A tryptophan stood out among the smaller, mostly nonpolar side chains at this site on a HEAT repeat domain-containing protein from Pseudomonadota. The binder facing it was a 90-residue minibinder. Structures and outcomes alike were computed here, and no affinity measurement supports them.

Target sequence: MSTLGEILDQLHDRAQVYQILAESGDLVLMSRLDQIAVETEADVREIALGAVRAFTASADAEAWVRLIGRIQDSQSPAGACLGEMITWSMKQ

Starting binder: MKKETKEEIKKELKKAEESFDILIDIAYEMEKRIKEAKKMLKDRGDDDDDDETKELRKQLEKDAAIYKAVSNLVIDLKEKIEELAEILKQ

In silico complex, binder last:
Amino acid sequence: MSTLGEILDQLHDRAQVYQILAESGDLVLMSRLDQIAVETEADVREIALGAVRAFTASADAEAWVRLIGRIQDSQSPAGACLGEMITWSMKQ
Amino acid sequence: MKKETKEEIKKELKKAEESFDILIDIAYEMEKRIKEAKKMLKDRGDDDDDDETKELRKQLEKDAAIYKAVSNLVIDLKEKIEELAEILKQ
Repeated sequence: MSTLGEILDQLHDRAQVYQILAESGDLVLMSRLDQIAVETEADVREIALGAVRAFTASADAEAWVRLIGRIQDSQSPAGACLGEMITWSMKQ
Repeated sequence: MKKETKEEIKKELKKAEESFDILIDIAYEMEKRIKEAKKMLKDRGDDDDDDETKELRKQLEKDAAIYKAVSNLVIDLKEKIEELAEILKQ
């Protein structure tokens, strides 16, 4: 059972994915996420959920350190967490 | 206390609580990774000279360090949450 389940619960709604990311202020990521959704014909919710699961399953120690640092530095910890996992996933 | 100051403290408390909850989840994931790595190392037995085993040990050391760091952050956040909550009672 994933203890990141609270983040996963928030990703049921496309509007909530964008709301969480908007709270972090990362408009570039939001635009890129839209572009990827169009290009891959995938739902943005599926892309976000996939990123969280891929990060949890596959991220190396450096990725976890970066995630923790982003969470500590952010005014919106949940937005920083989701945004970093999506950003990491895009680079894989 | 003044309303503006009270609202600033409430905002900081919500942020600290959110960070605490996420970092607890991260600590749990690091614990799982550590347990899995220890099991894999135990299963490999005396064949511990190959590159895969060396990399697994290196990764375990890093994950253990991360777990310790997250645990300390969680403790510090719990103390901050308690302090902020006490201020709001005044």

The binder's first helix ran from target P77 past I68 to the tryptophan, W64, while its second helix lay against target A61, V65, I68 and Q72. Each variant mutated the running best, initially the starting binder, and was compared with it.

## Variant 1: L73V

Binder L73, in the second helix, rested on target Q72. The binding outlook for L73V was likely negative, and it was dropped. Valine reached target I68 as well as Q72, but binder I26 lost target L67 and I68, and binder E29 lost W64. With contacts also gained elsewhere, no single cause was evident.

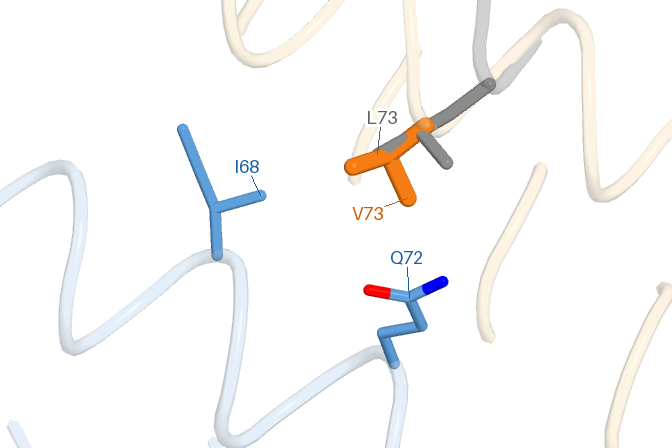
L73V beside target I68 and Q72, with the old side chain gray, the new one orange and target residues blue. Each close-up shows one of several predicted models, with close polar atoms joined by dashes; some don't hold up in repeat predictions, and the text doesn't count them.

## Variant 2: I26H and E29D

In the first helix, binder I26 lay against target W64, L67 and I68, and binder E29 touched W64. Were the binder to take on I26H and E29D, the predicted result would be a large loss of binding. The variant could not be placed reliably and was discarded. A polar ring and a shortened acid probably suited this oily patch poorly, though their effects were inseparable.

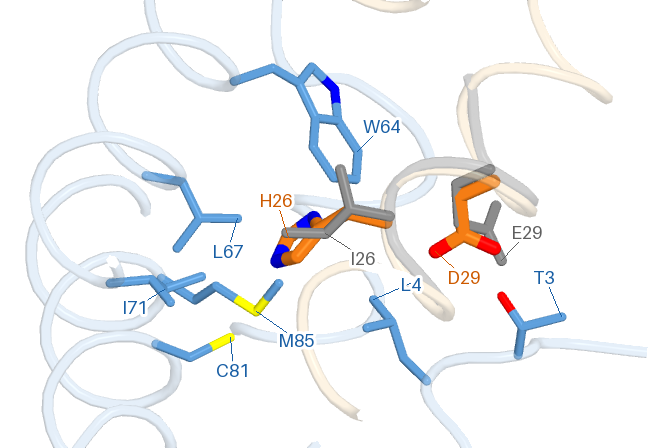
I26H and E29D, overlaid on the earlier design's pose, near target W64, L67 and I71.

## Variant 3: E29I

Binder E29 held a charged side chain against target W64. When introduced alone, E29I improved predicted binding and gave a new running best. Isoleucine kept the tryptophan contact, although binder D25 lost target T3 and binder I26 lost L67. The gain probably came from covering the indole ring with a hydrocarbon, which costs less to remove from water than a carboxylate.

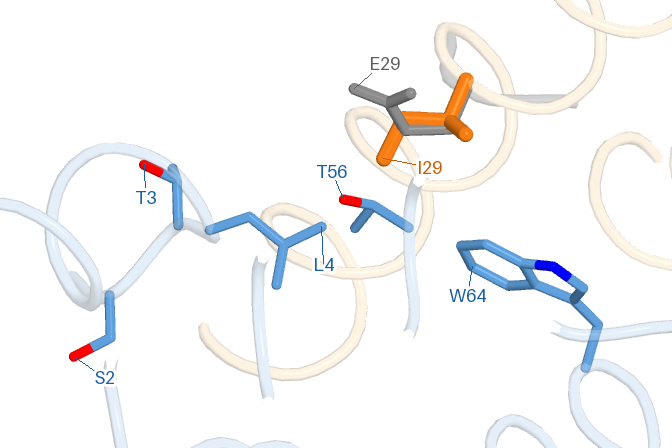
E29I with target L4, T56 and W64.

## Variant 4: E18Y and D25F

In the running best, binder E18 touched target P77, and binder D25 both contacted target L4 and hydrogen-bonded to its backbone. The outlook for E18Y with D25F was likely very negative, and neither was kept. No dependable binding arrangement emerged. Phenylalanine could not supply the aspartate's hydrogen bond, and either ring might have crowded the interface.

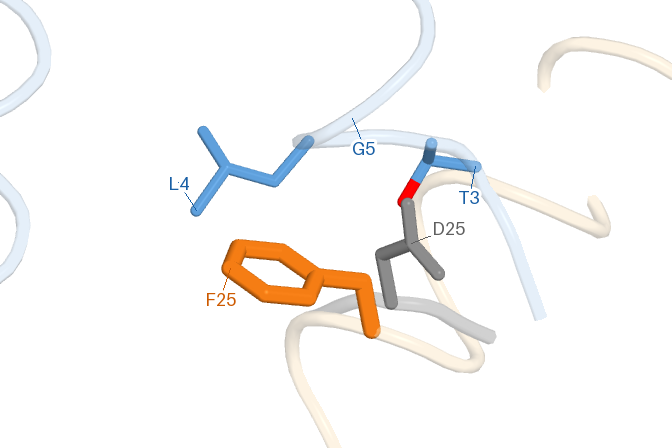
D25F beside target T3, L4 and G5.

## Variant 5: E17D and L73N

Binder E17 had no lasting target contact, while L73 leaned on target Q72. Adopting E17D and L73N was predicted to cost a great deal of binding, so the running best stood. D17 stayed off the target, and N73 added a hydrogen bond to Q72. That bond may not have repaid the loss of nonpolar surface. Both new residues also favor helices less than those they replaced.

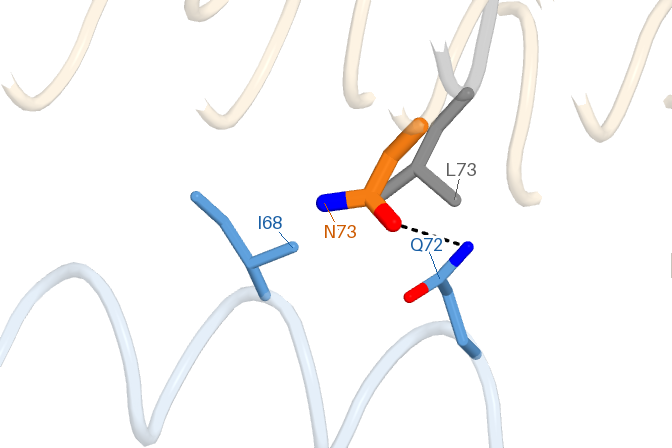
L73N with target I68 and Q72.

## Variant 6: E17Y and I29H

This variant again changed binder E17, which lay off the interface, together with I29, which covered target W64. E17Y and I29H severely impaired predicted binding and were set aside. The binder's placement became uncertain. A polar histidine may have undone the isoleucine's benefit, although the tyrosine could also have contributed.

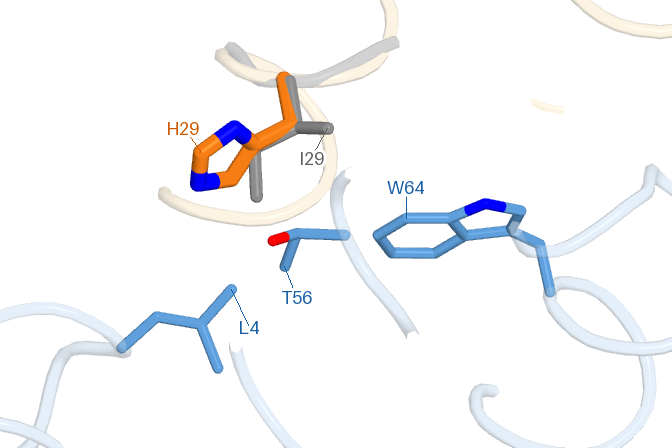
I29H near target L4, T56 and W64.

## Variant 7: E18Y and I66L

Binder E18 touched target P77, and I66, in the second helix, met target A61 and V65. For E18Y with I66L, the binding outlook was likely very negative, and the pair was dropped. Again no reliable complex was obtained. Tyrosine at 18 was common to this variant and variant 4, which cast suspicion on it without isolating its effect.

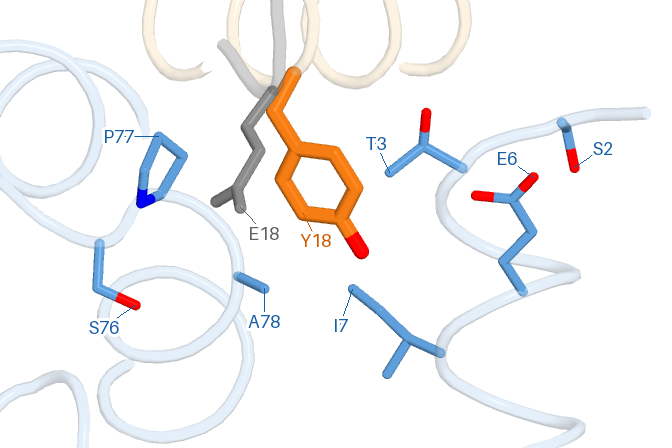
E18Y among target T3, I7, P77 and A78.

## Variant 8: S19I

The small binder residue S19 sat against target P77. Were it changed by S19I, the expected result would be a large loss of binding, so serine stayed. Isoleucine added a contact with target I71, while binder I22 traded target A78 for I71 and binder E18 hydrogen-bonded to the A78 backbone. These contacts did not explain the loss; perhaps the position tolerated little beyond a small, uncharged side chain.

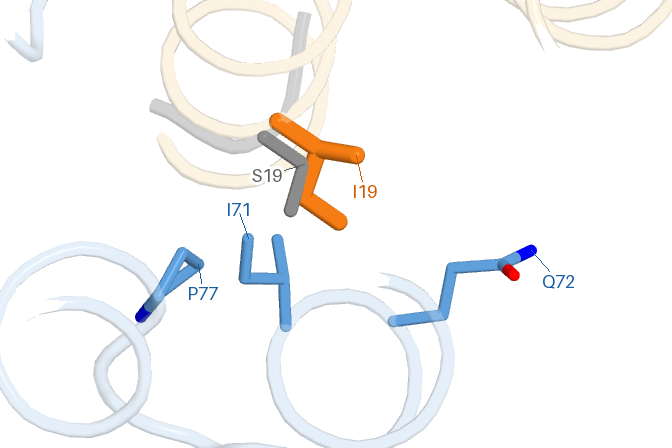
S19I beside target I71, Q72 and P77.

## Variant 9: E18Q and D21V

Binder E18 contacted target P77, whereas D21 only grazed target T3. Together, E18Q and D21V had essentially no effect on predicted binding and were not carried forward. Glutamine kept the proline contact, and valine reached target M1 and S2. The acid at 18 seemed dispensable, and contacts with the target's chain end appeared to offer little.

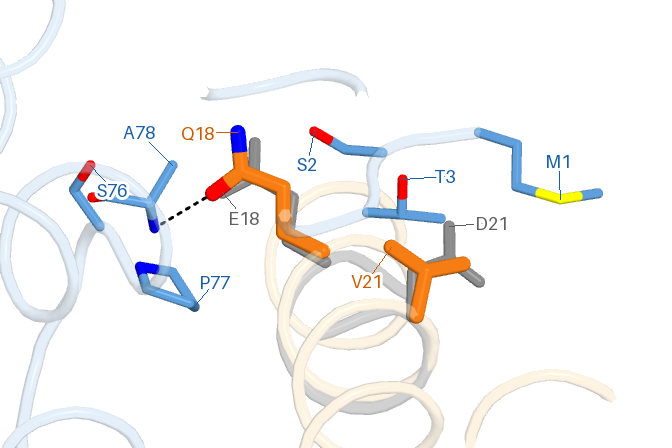
E18Q and D21V with target M1, S2, T3 and P77.

## Variant 10: I22L and I66V

Binder I22 nestled among target T3, P77, A78 and C81, and I66 lay on target A61 and V65. The outlook for I22L with I66V was likely positive, and both entered the running best. Leucine gave up A78 but added target L4 and I71, while valine retained A61 and lost V65. Branching farther from the backbone may have let leucine fill this nonpolar hollow better, though either mutation could have supplied the gain.

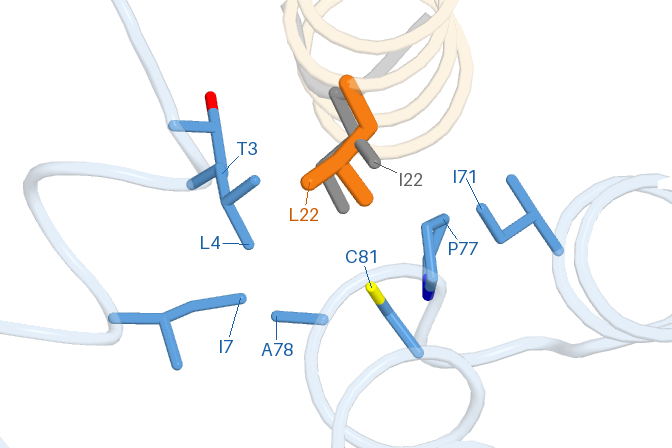
I22L among target T3, L4, I71, P77 and C81.

## Variant 11: L22V and R33L

Binder L22 now touched target T3, L4, I71, P77 and C81, and binder R33 hydrogen-bonded to the backbone of target A59. Taking on L22V and R33L would bring a predicted loss of binding, so both were rejected. Valine gained target A78 but no longer reached T3 or L4, and L33 exchanged the hydrogen bond for contact with target W64. An underfilled hollow or the missing bond could each account for the decline.

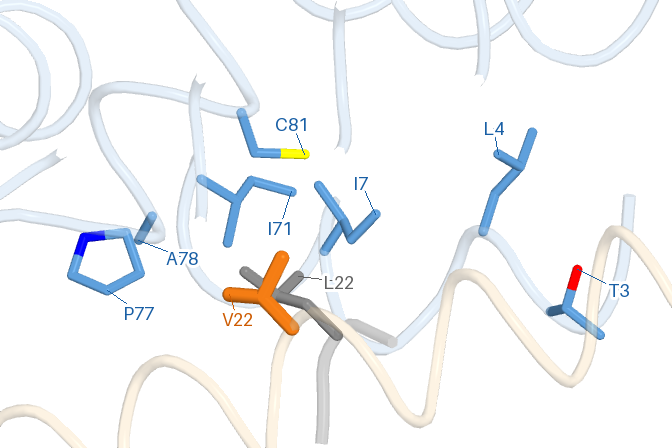
L22V with target T3, L4, I71, P77, A78 and C81.

## Variant 12: E12I and I29F

Binder E12 made no persistent target contact, and I29 rested on target W64. When introduced, E12I and I29F impaired predicted binding, leaving the running best unchanged. I12 remained off the target, while phenylalanine spread across target L4, T56 and W64, and binder K62 lost target A61. The ring may have been too bulky, or the exposed isoleucine unfavorable.

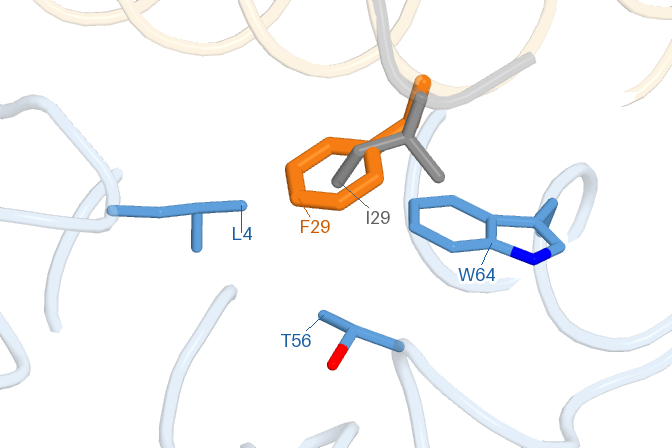
I29F beside target L4, T56 and W64.

## Variant 13: A69L and V70A

In the second helix, binder A69 had no regular target contact, while its neighbor V70 touched target I68. The binding outlook for A69L with V70A was likely positive, and this variant became the running best. Leucine took over the contact with I68, which A70 only brushed. Moving the bulk one position along probably gave a better hydrophobic fit, and both new residues also favor a helix.

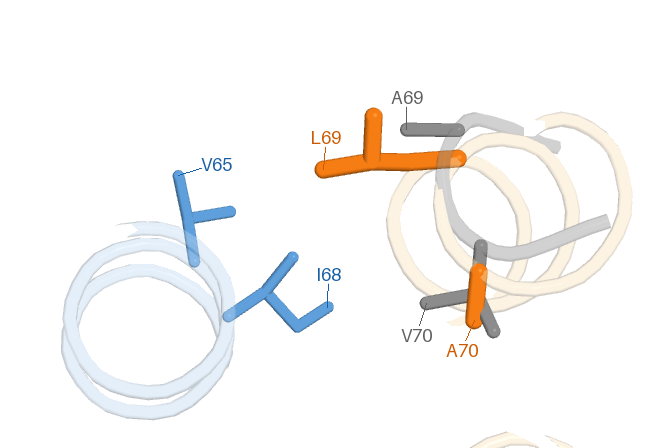
A69L and V70A with target V65 and I68.

## Variant 14: K15R

Binder K15, in the first helix, lay along target Q75 and P77. With K15R, the expected result would be no appreciable change in binding, so lysine was retained. Arginine preserved both contacts and added a hydrogen bond to the backbone of target S74. At this edge of the site, competition from water may have left that bond worth little.

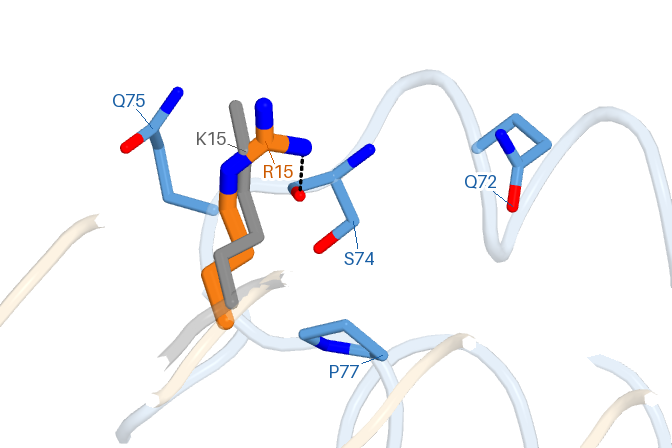
K15R near target S74, Q75 and P77.

## Variant 15: K32F and L73V

Binder K32 did not steadily engage the target, and L73 still touched target Q72. K32F and L73V together left predicted binding about the same and were not adopted. Phenylalanine found no partner, valine kept Q72, and binder L23, I26 and L69 gained target I71, L67 and V65, respectively. The contrast with variant 1 suggested that the cost of L73V depended on the surrounding sequence.

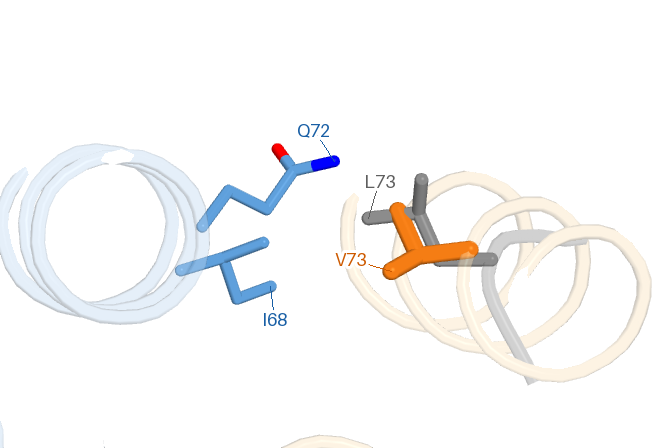
L73V with target I68 and Q72.

## Variant 16: S19D and A70G

Binder S19 contacted target P77, and A70 lightly touched target I68. The outlook for S19D with A70G was likely negative, and both were discarded. Aspartate only skimmed target I71, Q72 and P77, and glycine lost its contact. Binder K15 left target Q75 and hydrogen-bonded to the backbone of I71, Q72 and S74. A charge beside nonpolar residues, or a helix loosened by glycine, may have outweighed those bonds.

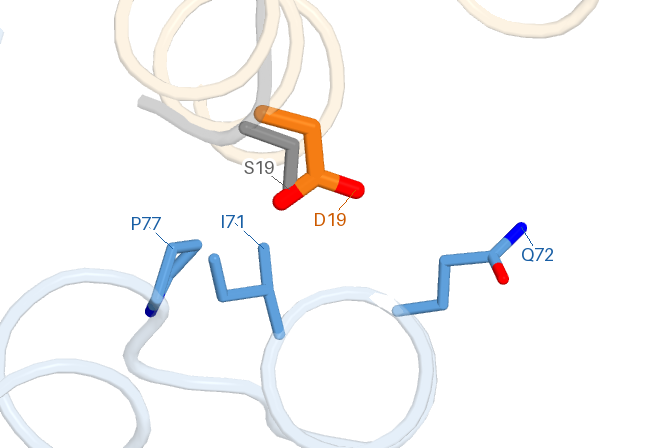
S19D beside target I71, Q72 and P77.

## Variant 17: K15R and L73V

Binder K15 met target Q75 and P77, and L73 met target Q72. Were the binder to combine K15R and L73V, predicted binding would scarcely change, so the running best remained. Arginine again bonded to the target S74 backbone, valine held Q72, and the extra contacts of variant 15 reappeared. Both positions seemed tolerant of conservative changes in this background.

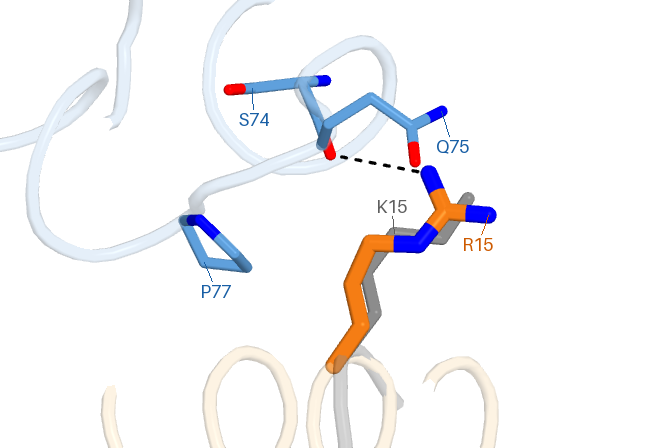
K15R with target S74, Q75 and P77.

## Variant 18: E18F and D25F

Binder E18 touched target P77, and D25 hydrogen-bonded to the backbone of target L4. Introducing E18F and D25F impaired predicted binding, and neither was kept. F18 spread over target T3, I7, P77, A78 and C81, and F25 contacted L4 and T56 without the hydrogen bond. Meanwhile binder L22 lost T3 and P77, and I29 lost W64. The rings apparently gained their contacts by displacing established ones.

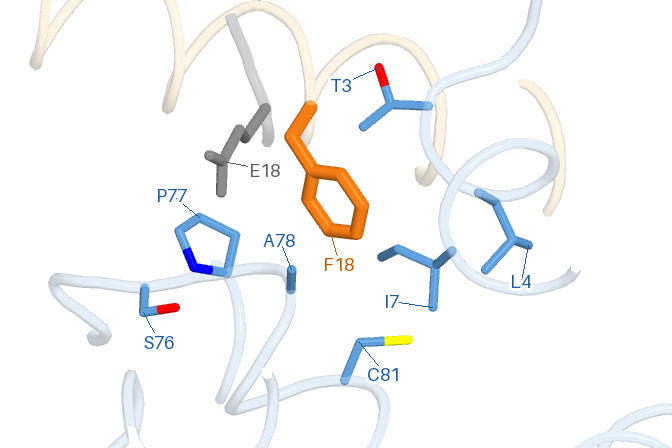
E18F among target T3, I7, P77, A78 and C81.

## What the target favored

The best design overall was variant 13, carrying I22L, E29I, I66V, A69L and V70A. Its interface was modelled with confidence, and its predicted binding was far better than that of the starting binder.

Final binder: MKKETKEEIKKELKKAEESFDLLIDIAYIMEKRIKEAKKMLKDRGDDDDDDETKELRKQLEKDAAVYKLASNLVIDLKEKIEELAEILKQ

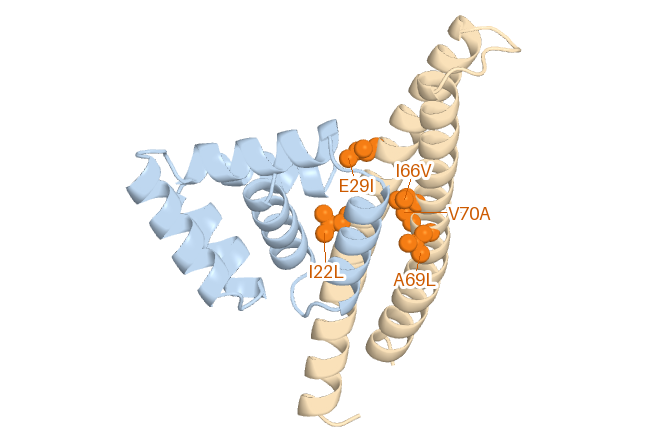
The final complex, with the target pale blue, the binder pale orange and side chains differing from the start shown as orange spheres.

The predictions favored medium-sized hydrophobic side chains across the center of the site. Binder I26, I29, M30 and V66 surrounded target W64; binder L23, I26 and L69 covered target I68; and binder L22 filled the hollow between target L4, I71, P77 and C81. Only the isoleucine at 29 was shown to help on its own, since the other retained mutations came in pairs.

Around this core, the favored designs kept a small serine at binder position 19 and backbone hydrogen bonds from binder D25 to target L4 and from binder R33 to target A59. Binder position 15 accepted lysine or arginine, and 73 took leucine or, in the later background, valine.

The predictions argued against bulk at binder position 19 and, less certainly because the mutations were paired, against aromatic rings at 18, 25 and 29, polar replacements at 26 and 73, and glycine at 70. Added contacts and hydrogen bonds often brought no predicted gain, so the designs to prefer were those whose side chains fitted the nonpolar surface without displacing their neighbors.